A leucine stands out on a short helix of this target, a lipocalin family protein from Hymenobacter, with a phenylalanine beside it and acidic residues scattered around. The starting binder is a helical miniprotein of 72 residues. All structures and effects described here come from computation, and none has been measured in an experiment.

Target sequence: MKSLSTYALLAAMAVVTVSCKKDDENKPAPTKTELLTAKGWRLTDVKIGGQSIYSLFITDACEKDNFIKFNSNKSATFDEGATKCSSSDPQTETGRWEFTTNETKLKLTDPYGDVQEGEIATLNSTTLVFRDPNFDTGTGTNITAELTFTAQ

Starting binder: QKERLLKKLEKKMEKVAEKLKKNYDPEIAAVVARYYEKKFRRFKGASPKDLRRFYRELLKLFAEIEKKKKRQ

In silico complex, binder last:
Amino acid sequence: MKSLSTYALLAAMAVVTVSCKKDDENKPAPTKTELLTAKGWRLTDVKIGGQSIYSLFITDACEKDNFIKFNSNKSATFDEGATKCSSSDPQTETGRWEFTTNETKLKLTDPYGDVQEGEIATLNSTTLVFRDPNFDTGTGTNITAELTFTAQ
Amino acid sequence: QKERLLKKLEKKMEKVAEKLKKNYDPEIAAVVARYYEKKFRRFKGASPKDLRRFYRELLKLFAEIEKKKKRQ
């Protein structure tokens, strides 16, 4: 769970609504895979109970340009972006991704083998919102965090 | 040198956890504290340079928590 909120980010798919196709009704809506794999995804917000706590997880400016690239072969590239925060970290590391539950959820395995699975609340060409119900409090209960990623 | 730095990190993490409890809802404080606890466990085998970088990260976190206190 915890690896999702900093360097090993969960990324996601939401159902793309097709009911809003005015000018593009004769063009097929992009698939969830096309939306997810088209661009890299940078974490830009974390909310619990509606309160943004992004700054508690991303304390260094060099972490803000980290992103995940989801590849069509189901690998996920975790990239340090334009700035590396630690000389001991590789520029990229590799995990895996897959959709689950009829593409309503995204399962992400980070480079360390940690697995996270979250609901896709939003996925369009610019924005990915995850709802991860498994944020561990350490007290025998979990809480839901909402992670917002922005396309690069 | 490395053992001393690890002890400094442990102490700072305790202070951060206490400060989180004072300034955030209990569930938020717990999740954030647990996140940094797990991160520290991953770094126990890291170089002194990387441990010092983690310590600076904790200092920045502490400063961020203090900013919220001033706004309340």

The leucine is target L56 and its neighbor is F57. The binder's second helix lies across them and the target's F135 loop, while its third helix runs past target S55, D60 and C85. Edits always refer to the binder. Each mutant is built on and compared with the template, the best design so far, which is initially the starting binder.

Problem: What does E27H+K60A+I65K+K68Y do to the starting binder?

Solution: It is predicted to diminish binding greatly. A60 gives up the lysine's salt bridge to target D60, H27 only grazes target I143, and positions 65 and 68 lose their faint contacts. The binder settles differently, with V32 leaving target F57, so the damage cannot be traced to one edit.

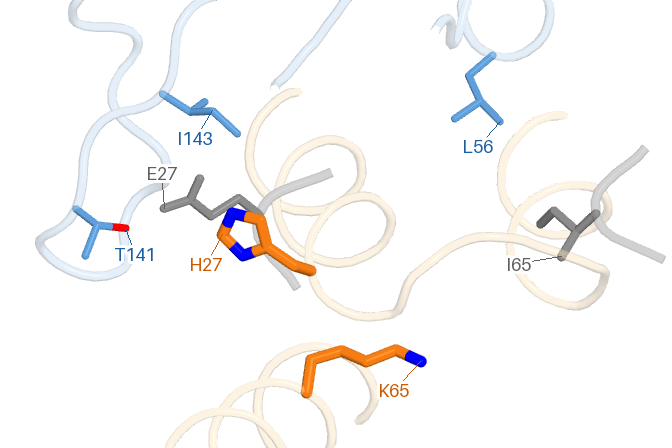
E27H and I65K near target L56, T141 and I143, with old side chains gray, new ones orange and target residues blue. Each close-up shows one of several predicted models, with close polar atoms joined by dashes; the description keeps to bonds found in a majority of the models.

Problem: How does V31F+D50S+E64R compare?

Solution: It underperforms badly in silico. F31 reaches further among the target's hydrophobic residues, to V46, F57 and A145, and S50 and R64 make new hydrogen bonds. Yet the binder moves, and its R34 loses the salt bridge to target D136. The larger ring may be prying the helix out of place.

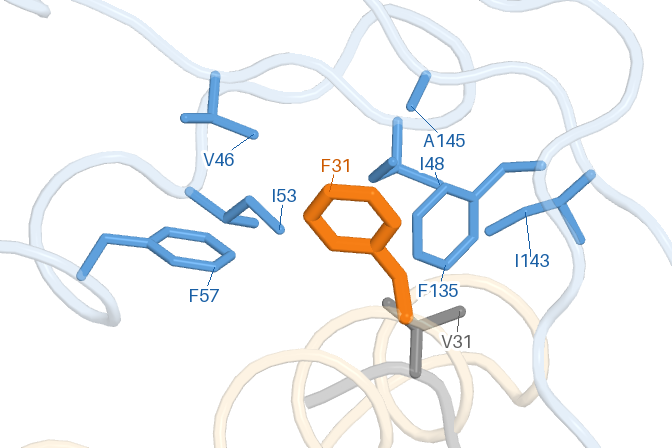
V31F among target V46, I48, F57 and F135.

Problem: What follows from V31A+Y36H+D50K+E57S?

Solution: This set is predicted to boost binding, and it becomes the template. K50 forms a salt bridge with target D89, while S57 removes a negative charge from beside target E63. Both changes suit an acidic surface, though neither is tested alone. The small A31 still meets target F135, and H36 preserves the tyrosine's hydrogen bond to the backbone of target L56.

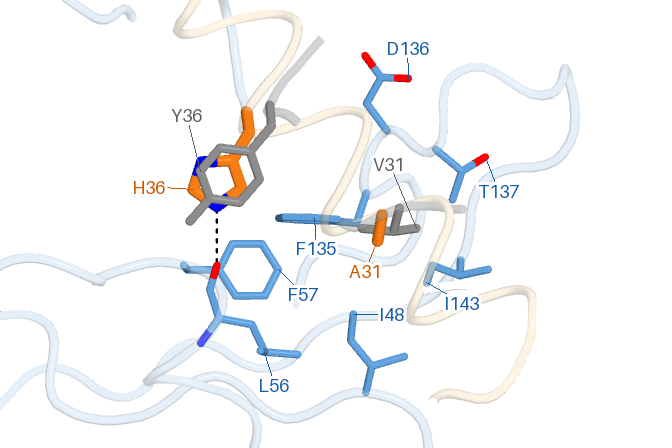
V31A and Y36H with target L56, F57 and F135.

Problem: What is the effect of F43V+K60T+E64R?

Solution: The mutant outperforms the template in silico and replaces it. E64 hydrogen-bonded to target S55, whereas R64 bonds to the backbone of both S55 and I58, as suits a long donor facing carbonyl oxygens. Binder H36 gains contact with target F57 and T59, and binder S57 with T59. T60 gives up the salt bridge to target D60, and position 43 stays off the interface. E64R also appeared in a losing mutant, a reminder that an edit must be judged with its companions.

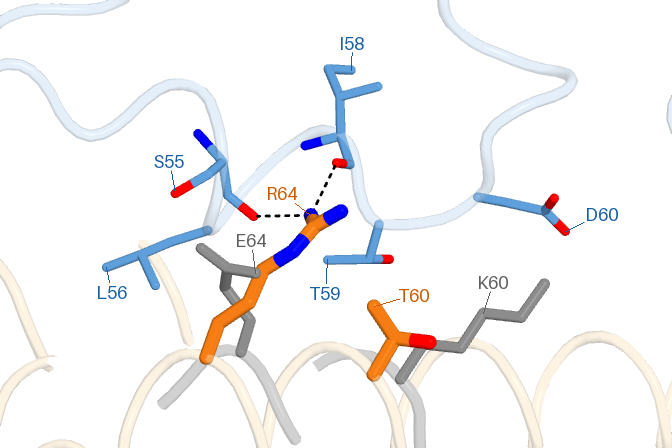
E64R and K60T beside target S55, I58, T59 and D60.

Problem: How does R34E+R53L+K68N fare?

Solution: Predicted binding diminishes. Binder R34 paired with target D136, and the glutamate, now carrying the same charge as that aspartate, leaves the loop. L53 can supply neither the arginine's salt bridge to target D60 nor its hydrogen bond to the backbone of target C85. Position 68 is marginal either way, so the lost arginines are the likelier cause.

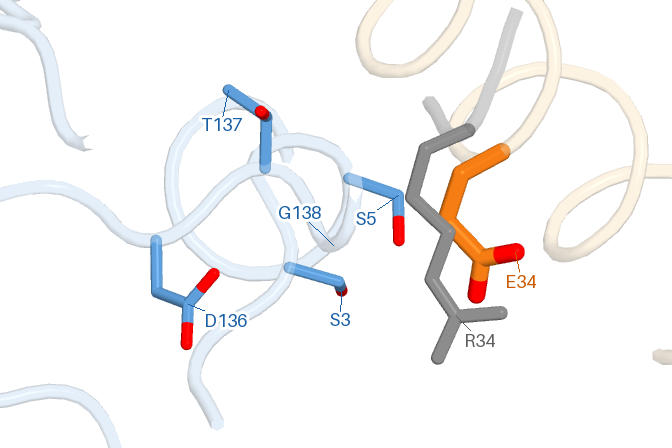
R34E with target S3, D136, T137 and G138.

Problem: What does K21R+A46S+F62E do?

Solution: It outperforms in silico, and these edits pass into the template. None of these positions holds a lasting contact with the target, before or after. The only gain is that binder T60 rests more fully against target T59, so the contacts leave the improvement largely unexplained.

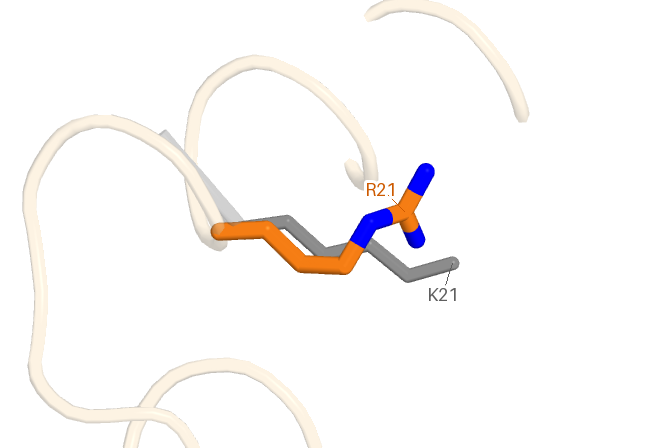
K21R, with no target residue near enough to draw.

Problem: What happens with K19E+L59E+I65V?

Solution: Predicted binding is essentially unchanged, and the template stays. Binder positions 19 and 59 lie off the interface, and V65 brushes target L56 as the isoleucine did. Binder H36 loses its contact with target F57 at no evident cost.

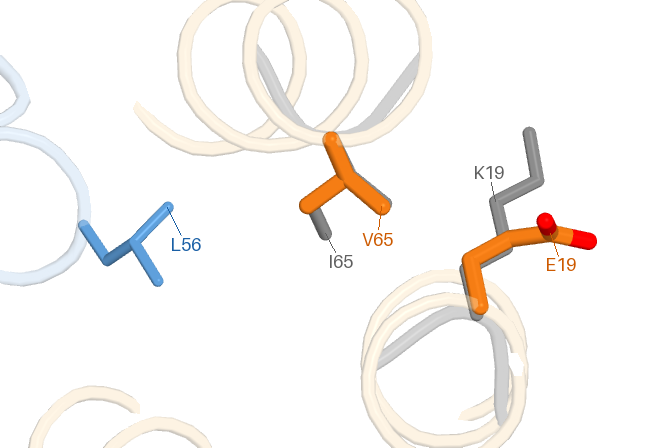
I65V and K19E, shown with target L56.

Problem: Where does R34L+Y35F+R42F+R53M leave the design?

Solution: The mutant underperforms by a wide margin in silico. F35 meets target F57 as the tyrosine did, and the other new side chains also keep some contact. However, the arginines' salt bridges are gone: from position 34 to target D136, from 42 to D110 and D114, and from 53 to D60. Nonpolar contact seems a poor substitute for charge pairing here.

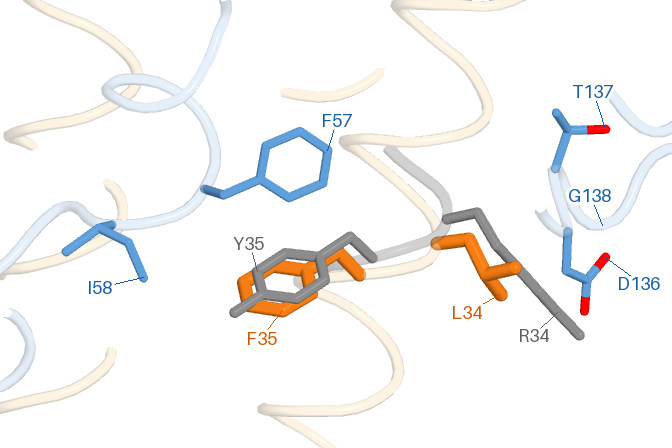
R34L and Y35F near target F57, D136 and T137.

Problem: How does L20T+I28N+S57R perform?

Solution: A steep drop in binding is predicted. I28 nestled against target I48, Q51 and I53, while the polar N28 hydrogen-bonds to Q51 but loses I53. T20 no longer reaches target L56. R57 pairs with target D60 and E63, but binder R53 loses D60 and binder H36 loses target F57 and T59. A new salt bridge may simply displace an existing one.

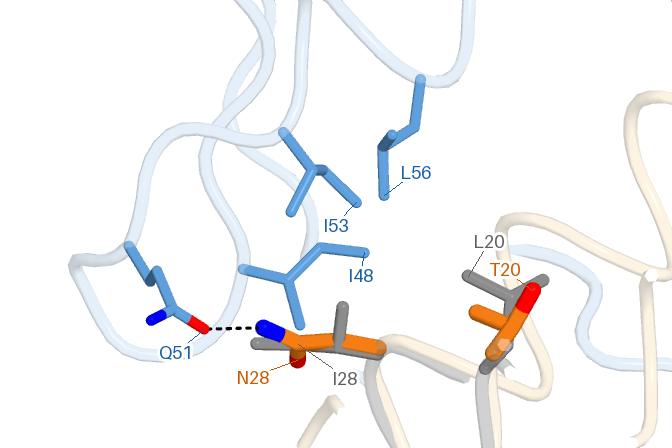
I28N and L20T near target I48, Q51, I53 and L56.

Problem: What comes of L20M+A30E+K50L?

Solution: It underperforms in silico. M20 makes fuller contact with target L56, and E30 exchanges target T137 for T139. L50 still lies against target S86 but cannot pair with D89. That lost bridge is a plausible cause, as is the extra negative charge near the target's D136 loop.

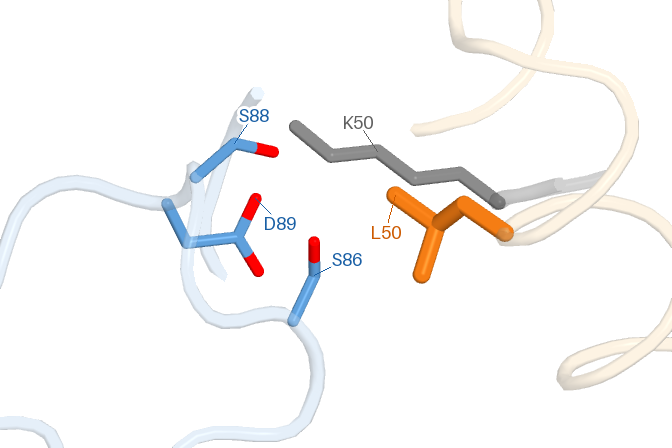
K50L beside target S86, S88 and D89.

Problem: What is the outcome of A31W+K38N+K50Y+R64Q?

Solution: These edits are predicted to diminish binding sharply. W31 touches a broad hydrophobic patch, from target V46 to L147, but binder R34 loses target D136, just as it did with F31. N38 and Y50 drop the lysines' salt bridges to target D136 and D89, and Q64 lacks the arginine's bond to the backbone of target I58. The added bulk evidently does not make up for these losses.

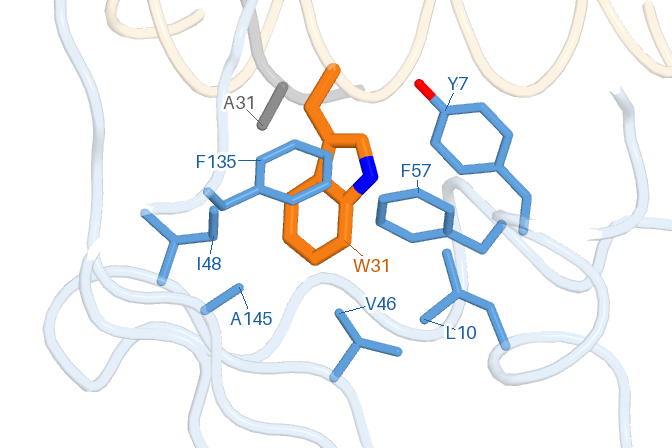
A31W among target V46, I48, F57 and F135.

Problem: How does the design respond to Y24Q+A31E+R42F+L61H?

Solution: It underperforms severely in silico, and the binder cannot be placed reliably, so its new contacts are unknown. In the template, binder Y24 and L61 lean on target L56, A31 meets target F135, and R42 pairs with target D110 and D114. Polar residues against the hydrophobic center, together with the lost charge, could account for this.

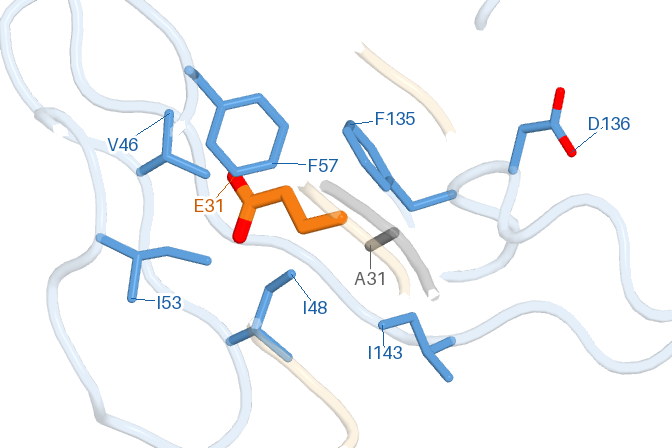
A31E laid onto the earlier design's pose, near target I48, F57 and F135.

Problem: What does H36R+K50D+S57M change?

Solution: Predicted binding is greatly diminished. R36 hydrogen-bonds to the backbone of target L56 and F57 but lacks the histidine's snug fit against F57 and T59. D50 trades the salt bridge to target D89 for hydrogen bonds to S86 and S88. M57 leaves target T59 and puts a nonpolar chain against the acidic D60 and E63. Any of these may contribute.

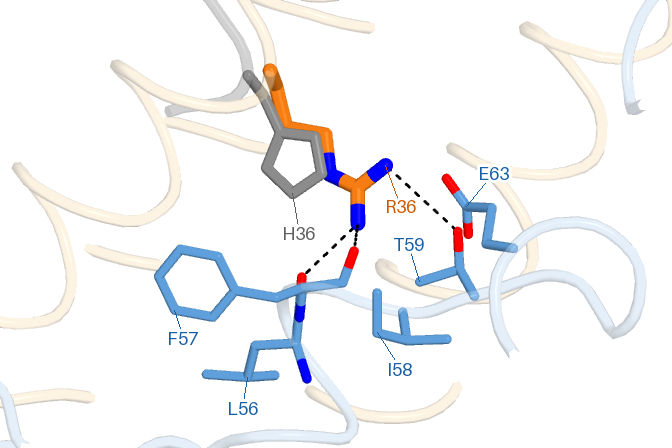
H36R near target L56, F57, T59 and E63.

Problem: How does Y24P+Y35F+L61D turn out?

Solution: The mutant underperforms heavily in silico, with no trustworthy placement on the target. Y35F removes only a hydroxyl from a ring facing target F57. The other edits are more drastic, replacing an aromatic and a leucine around target L56 with proline and a charge. Both mutants that alter positions 24 and 61 lack a reliable pose, which suggests that covering L56 matters.

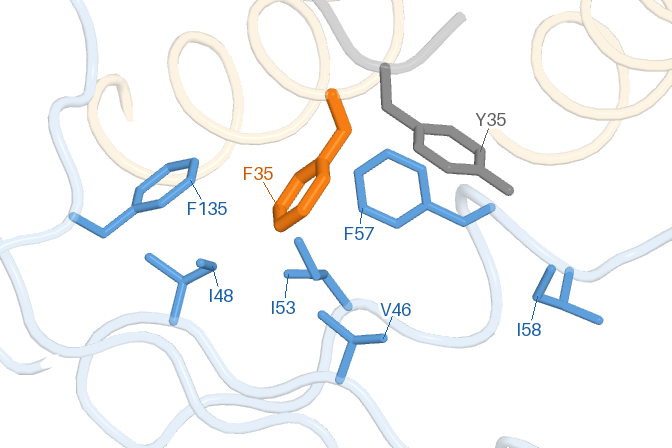
Y35F with target I48, I53, F57 and F135.

Problem: What results from V32I+R42W+K50D+R53A?

Solution: The combination is predicted to diminish binding. I32 keeps target L56 and F57 and adds I53, a reasonable fit for a hydrophobic spot. W42 retains contact with target Y112, but the salt bridges from positions 42, 50 and 53 all disappear. Those losses probably outweigh anything the isoleucine offers.

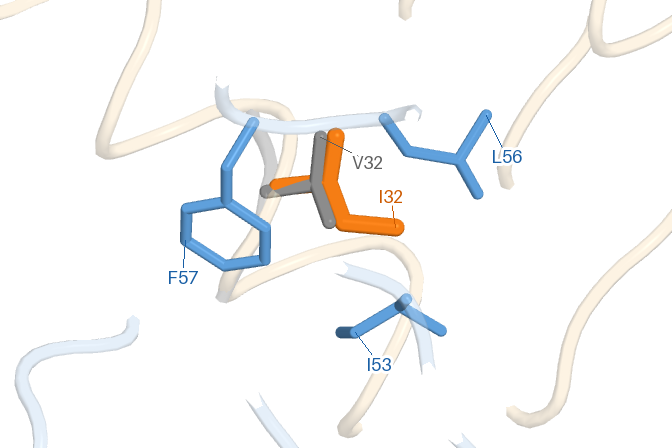
V32I beside target I53, L56 and F57.

Problem: What should one expect from A30G+A31R+R53M+S57E?

Solution: In silico, it underperforms by a long way. G30 loses target T137 and may loosen the helix, while R31 leaves target F135 and brings a charge against F57. M53 cannot pair with target D60, and E57 puts a negative charge beside both D60 and E63, where repulsion is likely. Binder R34 also loses its bridge to target D136.

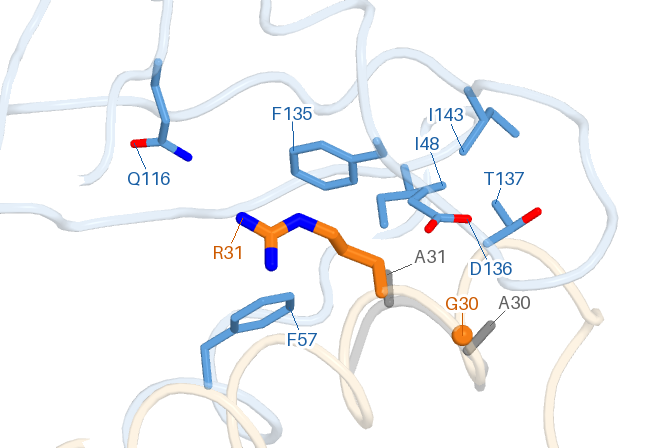
A31R and A30G near target F57, F135, D136 and T137.

Problem: How does R34V+K38A+R42Q measure up?

Solution: Binding is predicted to diminish. All the edits strip positive charge from the binder's second helix, ending its salt bridges with target D136, D110 and D114. V34 still touches target T137, A38 makes no lasting contact, and Q42 meets target M1 instead. This is fairly direct evidence for these basic residues as a group.

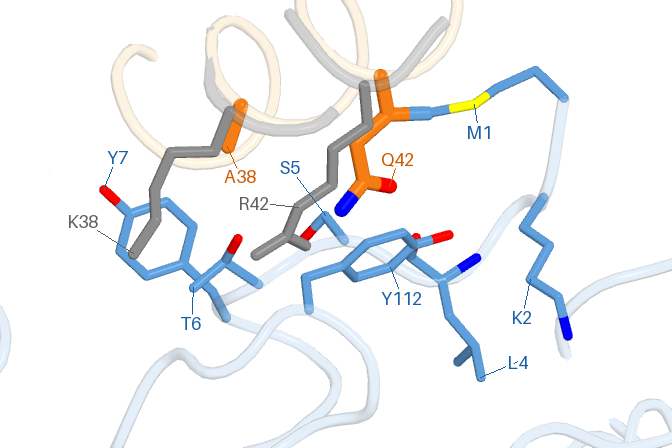
R42Q and K38A, shown with target M1, Y7 and Y112.

Problem: What is the effect of A30I+K50E+T60D+R64F?

Solution: It underperforms markedly in silico. I30 keeps the alanine's contact with target T137. Binder E50 now sits near target D89, and the binder's new D60 near the target's own D60, both presumably repelled. F64 lies against target S55 and L56 but cannot donate the arginine's hydrogen bonds to the target backbone.

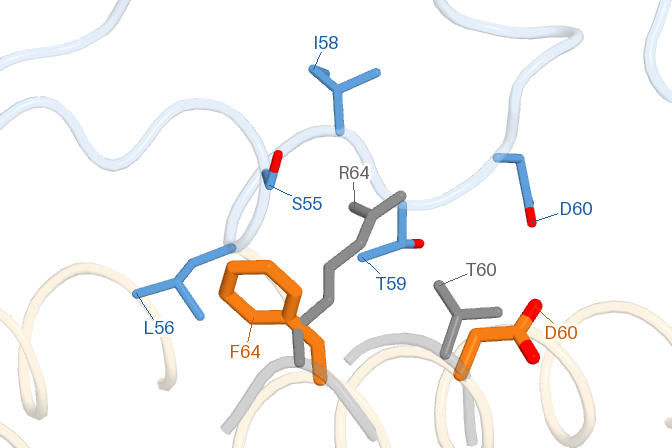
R64F and T60D beside target S55, L56, I58 and D60.

The best design overall carries V31A+Y36H+D50K+E57S, then F43V+K60T+E64R, then K21R+A46S+F62E. It far outperforms the starting binder in silico, and its interface is predicted with confidence.

Final binder: QKERLLKKLEKKMEKVAEKLRKNYDPEIAAAVARYHEKKFRRVKGSSPKKLRRFYRSLLTLEARIEKKKKRQ

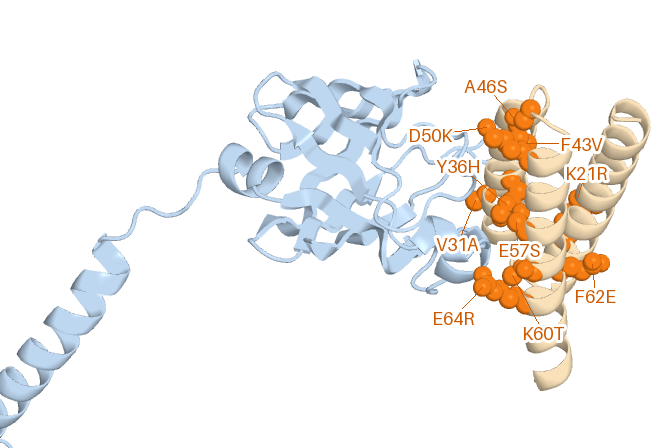
The final complex, with the target pale blue, the binder pale orange and side chains that differ from the start as orange spheres.

The predictions favor a close-fitting hydrophobic center ringed by positive charge, although edits always come in groups and each single preference is an inference. At the center, binder Y24, V32 and L61 cover target L56, V32 and Y35 meet target F57, and I28 lies against target I48 and I53. Position 31, facing target F135, does best small and nonpolar. Binder H36 and R64 supply hydrogen bonds to the target backbone around L56, and the small, neutral S57 and T60 fit beside target T59.

Around the rim, the predictions favor arginine or lysine opposite the target's acids: binder R34 and K38 for D136, K39 for E63, R42 for D110 and D114, K50 for D89, and R53 for D60. They disfavor trading those charges for hydrophobic contact, placing acids at binder positions 34, 50, 57 or 60, putting long side chains at 57 or bulky or charged ones at 31, and making positions 24, 28 or 61 less hydrophobic.